Side-chain swaps in a minibinder against an ArsR family regulator

The target is an ArsR family transcriptional regulator from Alphaproteobacteria.

Target sequence: MSSGVSIHDLARRRRQLIQIELDFFKSRTNTIIEILSYLVENDFSAPLSDIYENTQATEVSVRQHLRALEKLNLINRLDGENDRRAKVVTMTDHGRKHLLSYAEHLNDLLKDK

Starting binder: MSSRSESYFYLIRELMRLAKSPEALRELFDVVADSPLSDEEFEFARRLFNETFREQFGEDMFPDQ

All structures and binding outcomes here are computational estimates, and none has been measured.

Round 1 swaps L to F at binder position 11 and E to D at 27. Predicted affinity increases over the starting design. In helix 1, L11 lies against target I33, whereas F11 also reaches target I32, L36 and Y102, so the ring probably fills this hydrophobic patch better. In helix 2, E27 rests on target R67, A68 and K71, and the shorter D27 forms salt bridges with both basic residues. Either swap could be responsible, and both enter the working design.

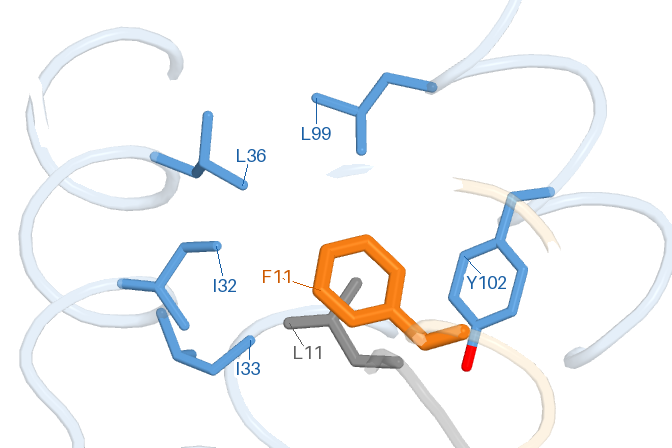
L to F at 11, with the old side chain gray, the new one orange, and target I32, I33, L36, L99 and Y102 blue. Each close-up shows one of several predicted models, with close polar atoms joined by dashes; the description keeps to bonds found in a majority of the models.

Round 2 tries F to W at 11, E to M at 14, L to K at 18 and E to A at 23. The predicted change in binding is a large decrease, and the swaps are dropped. No reliable bound structure emerges, so only the old contacts offer clues. Tryptophan may be too big for F11's patch, and lysine puts a charge where L18 meets target L72, L74 and H98.

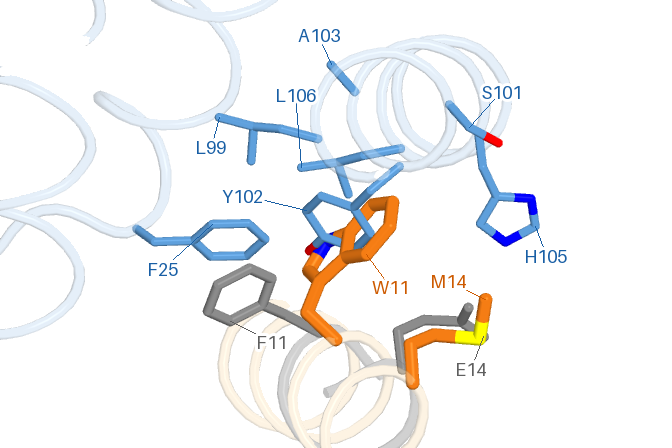
F to W at 11 and E to M at 14, laid onto the earlier pose near target F25, L99 and Y102.

Round 3, S to Q at 7 and S to E at 35, seems to leave predicted affinity intact. Q7 keeps serine's contact with target F25 and adds target L106. Loop residue 35 goes from grazing target N30 to resting on it and hydrogen bonding to the target T31 backbone. The extra contacts bring no clear benefit, and neither swap is kept.

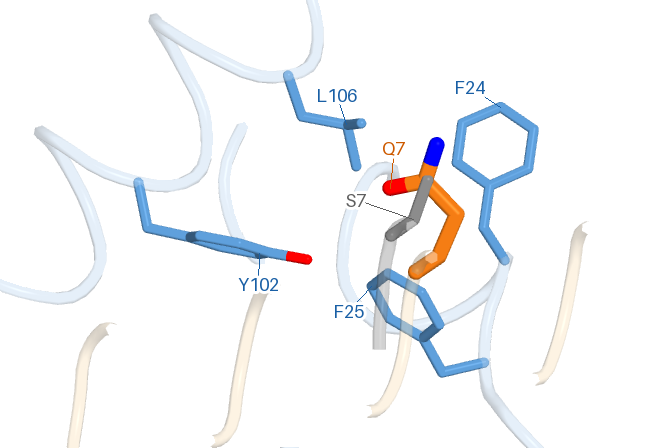
S to Q at 7, with target F24, F25, Y102 and L106.

Round 4, Y to L at 8 and D to Q at 34, yields a binder expected to grip far less firmly than the working design. It cannot be placed with confidence and is discarded. Y8 only brushes target F25 and N30, while D34 hydrogen bonds to target S61 and lies against H65. These contacts don't reveal which swap is costly.

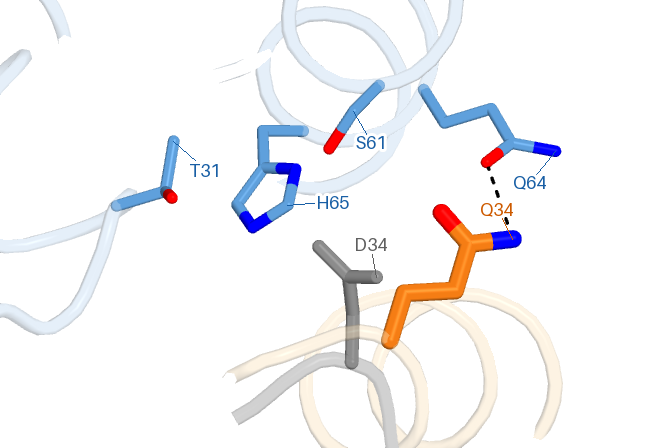
D to Q at 34, with target T31, S61, Q64 and H65.

Round 5 swaps F to V at 11 and P to S at 36. According to the prediction, this variant binds far worse, with no dependable pose, so the working design stands. Valine is probably too short to span F11's patch. P36 has little contact with target T29 and N30, but losing proline could loosen the binder's loop.

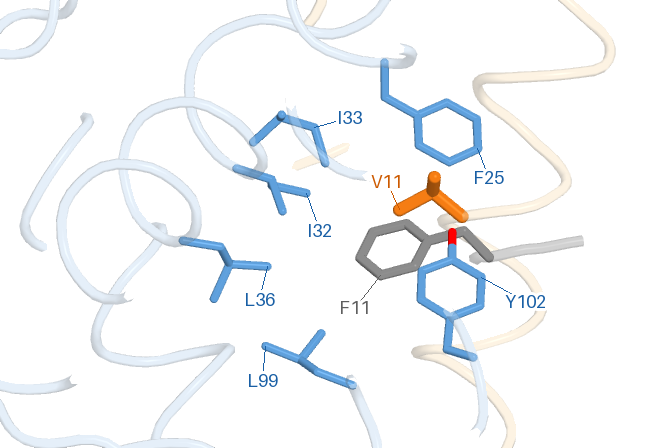
F to V at 11, with target I32, I33, L36 and Y102.

Round 6 swaps A to E at 24 and V to M at 31, both in helix 2. Predicted binding trails far behind the working design, and neither is kept. The variant's placement is uncertain. Methionine may crowd the spot where V31 meets target I32 and H65, or glutamate may fit poorly where A24 skims target K71 and L72.

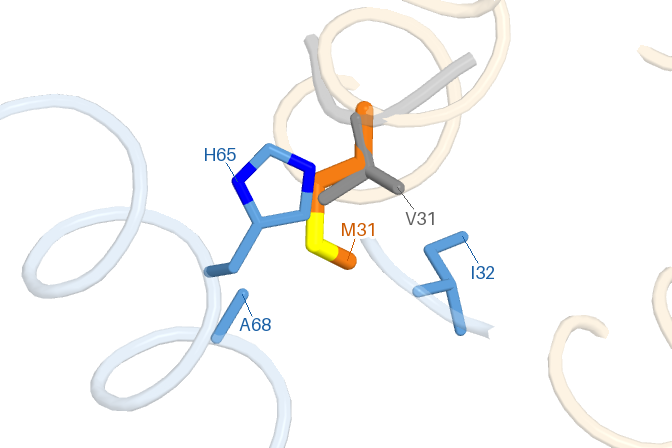
V to M at 31, with target I32, H65 and A68.

Round 7 tries A to L at 19 and V to A at 31. Predicted affinity falls steeply, no convincing complex forms, and both are dropped. Loop residue A19 just reaches target L72, so leucine may lack room there. Alanine at 31 offers less surface to target I32 and H65, but this round cannot separate the two effects.

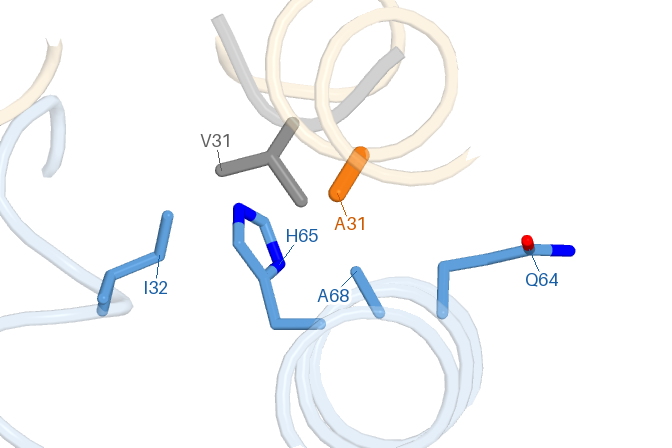
V to A at 31, with target I32, Q64, H65 and A68.

Round 8 swaps R to E at 4, Y to A at 10, E to F at 14 and S to E at 35. The computed change in binding is an increase. E14 has no stable contact, whereas F14 settles against target H98, L99 and Y102, plausibly extending the hydrophobic interface. E35 hydrogen bonds to target N30, which serine only grazes.

Meanwhile, position 4 trades a hydrogen bond to the target F24 backbone for light contact with target S27 and R28, where a negative charge may suit the arginine. A10 gives up most of tyrosine's contact with target Y102 and H105. All four carry forward, with no way to credit one alone.

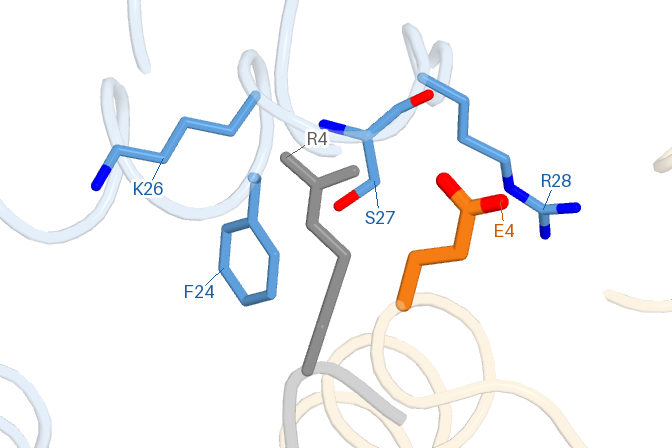
R to E at 4, with target F24, K26, S27 and R28.

Round 9, F to A at 11 and D to E at 34, appears to diminish predicted affinity greatly. The pose is unresolved and the pair is rejected. Alanine removes the ring that touches target I33, L36, L99 and Y102, likely leaving a cavity, though lengthening D34 beside target S61 and H65 could also contribute.

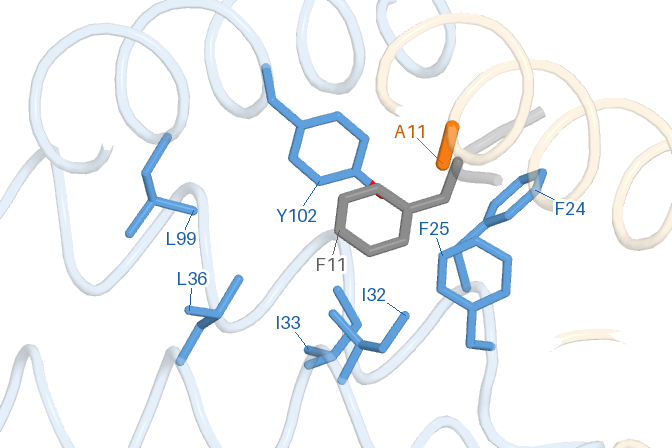
F to A at 11, with target I33, L36, L99 and Y102.

Round 10, F to I at 11 and F to R at 14, gives a binder predicted to hold on much less firmly, with no trustworthy pose. Both phenylalanines stay. Isoleucine is hydrophobic but lacks F11's broad, flat face, and arginine brings a charge to F14's site on target H98, L99 and Y102. Either could disrupt the packing.

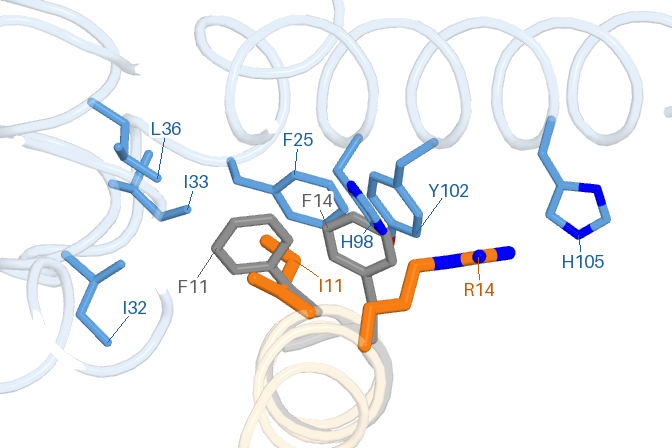
F to I at 11 and F to R at 14, with target I33, L36, H98 and Y102.

Round 11 swaps D to S at 34 and E to R at 43. The prediction has this variant binding about as well as the working design. S34 loses the hydrogen bond to target S61 and most contact with H65, while position 43, in helix 3, has no lasting contact either way. Elsewhere, F11 gains target F25 and V31 gains target Q64, perhaps offsetting contacts lost by binder L15, D30 and E35. Neither swap is adopted.

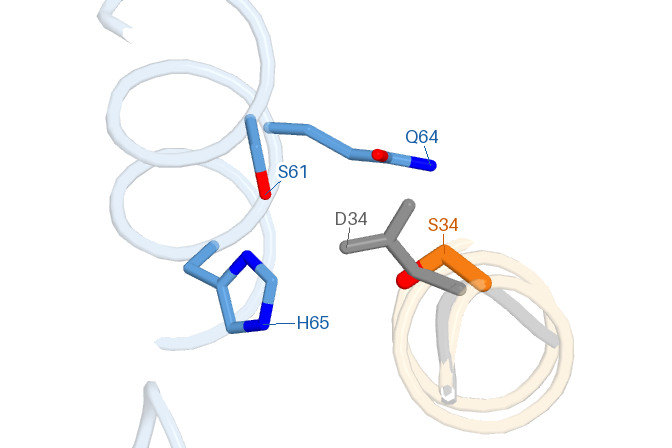
D to S at 34, with target S61, Q64 and H65.

Round 12 swaps E to R at 4 and L to M at 37. Modelled binding falls short of the working design, which stays unchanged. R4 gains a hydrogen bond to target S27 but may be repelled by target R28, and M37 loses leucine's faint contact with that arginine. Binder L15, D30 and D34 also lose contacts, so the cause may not be local.

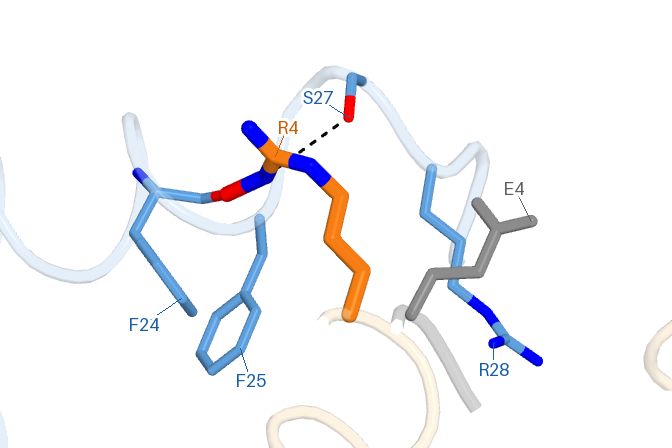
E to R at 4, with target F24, F25, S27 and R28.

Round 13 tries F to Y at 14, L to Q at 15, D to Q at 27 and D to Y at 30. Expected affinity drops sharply, no binding mode is clear, and all four are discarded. The swaps add polarity where F14 and L15 meet target L99 and L72, remove the charge pairing D27 with target K71, and enlarge a residue that makes a backbone hydrogen bond with target Q64. Any of these might matter.

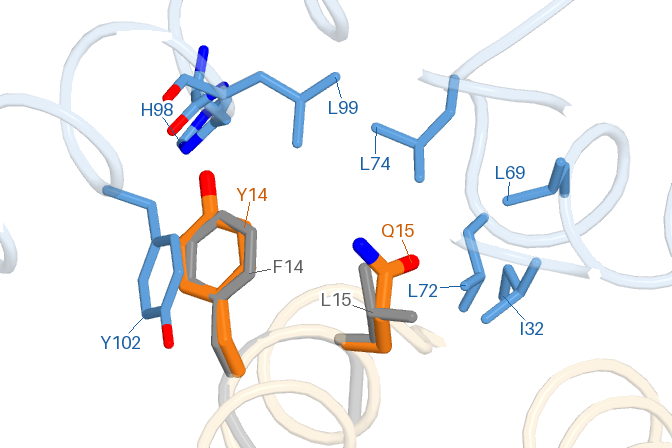
F to Y at 14 and L to Q at 15, laid onto the earlier pose near target L72, H98, L99 and Y102.

Round 14 swaps S to A at 3, E to R at 4, S to A at 7 and V to A at 31. The predicted effect is a decrease in binding, so none is kept. Positions 3 and 7 touch little before or after. R4 hydrogen bonds to the target F24 backbone, while A31 loses target I32 but makes a backbone hydrogen bond with target H65. Binder E35 changes partners, F11 loses target L36 and L15 loses target L72. The new polar contacts may not repay the lost hydrophobic ones.

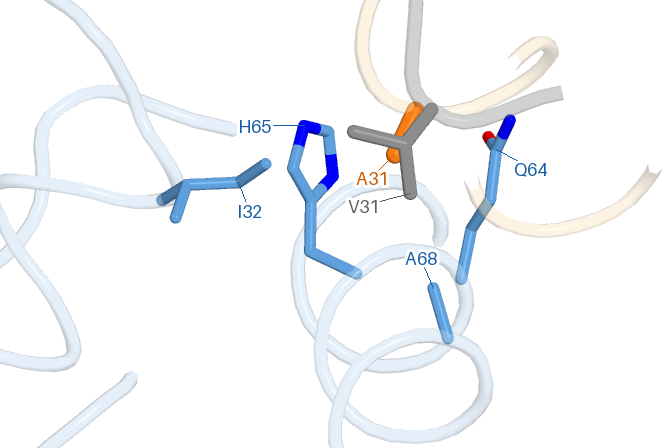
V to A at 31, beside target I32, Q64, H65 and A68.

Round 15, M to A at 16 and D to S at 34, seems to enhance predicted affinity, and both join the working design. Position 16, in helix 1, has no stable target contact before or after, and S34 again gives up the bond to target S61. V31 gains target Q64 and A68, and E35 hydrogen bonds to target T31, while binder L15, L18 and D30 lose contacts. Since S34 is neutral alongside R43 in round 11, A16 may help indirectly, but the contacts don't establish this.

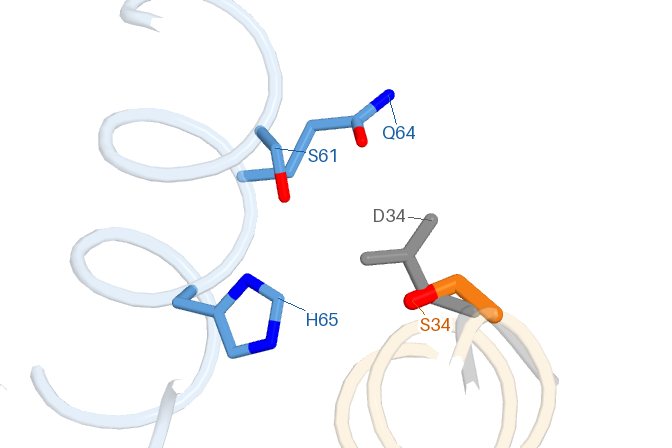
D to S at 34, beside target S61, Q64 and H65.

Round 16, L to W at 18 and A to M at 19, yields a far weaker predicted grip and no credible pose. Both are dropped. L18 fits against target L74 and H98, with A19 close to target L72. As in round 7, added bulk at this end of helix 1 may keep the binder from seating.

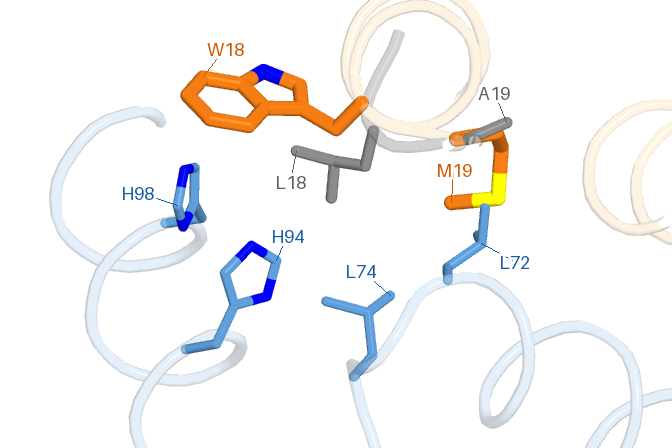
L to W at 18 and A to M at 19, laid onto the earlier pose near target L72, L74, H94 and H98.

Round 17 swaps V to A at 31 and S to T at 38. According to the prediction, binding is essentially unchanged, and neither is retained. A31 loses valine's contacts with target Q64 and A68 but stays against target H65 and adds a backbone hydrogen bond there. New hydrogen bonds from binder D30 and E35 may compensate, while loop position 38 has no regular contact either way. Alanine's tolerance here casts suspicion on L19 in round 7, although the surrounding sequence differs.

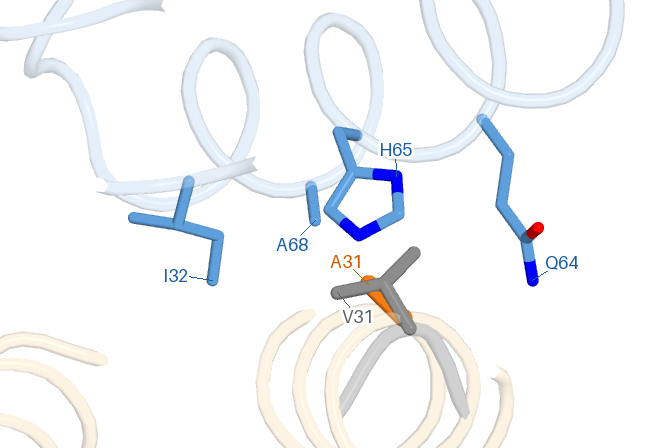
V to A at 31, near target I32, Q64, H65 and A68.

The best design overall comes from round 15. It has a confidently modelled interface and is predicted to bind far better than the start, from which it differs by E4, A10, F11, F14, A16, D27, S34 and E35.

Final binder: MSSESESYFAFIRFLARLAKSPEALRDLFDVVASEPLSDEEFEFARRLFNETFREQFGEDMFPDQ

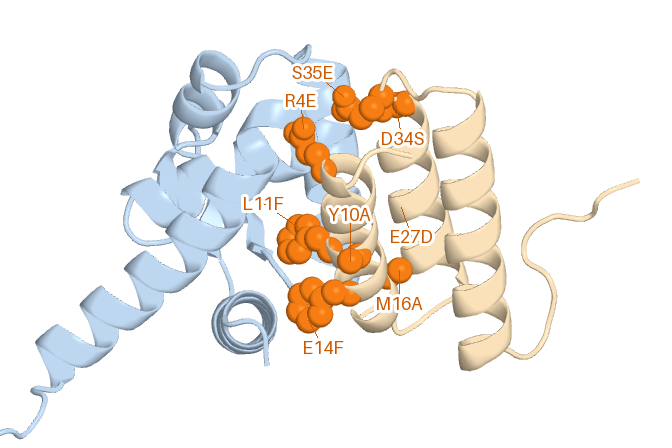
The final complex, with the target pale blue, the binder pale orange and side chains that differ from the start as orange spheres.

For this target, the predictions favor a hydrophobic face on binder helix 1. That means phenylalanine at 11 against target F25, I33, L36, L99 and Y102, phenylalanine at 14 against target H98 and Y102, and leucine at 18 against target L74 and H98. On helix 2, they favor aspartate at 27 for target K71 and a compact valine or alanine at 31 beside target H65, with the untested L28 covering target L72. Around the edge, binder E4, Y8 and E35 hydrogen bond to target S27, N30 and T31 respectively, and binder E41 pairs with target R28. Serine suffices at 34.

The predictions disfavor replacing F11 with A, V, I or W, putting charge or bulk at 18, enlarging A19, and restoring arginine at 4. Longer side chains at 31 and 34 and more polar ones at 14 and 15 also appear in poor variants. Each of these warnings comes from swaps made in combination, so the recurring patterns deserve the most weight.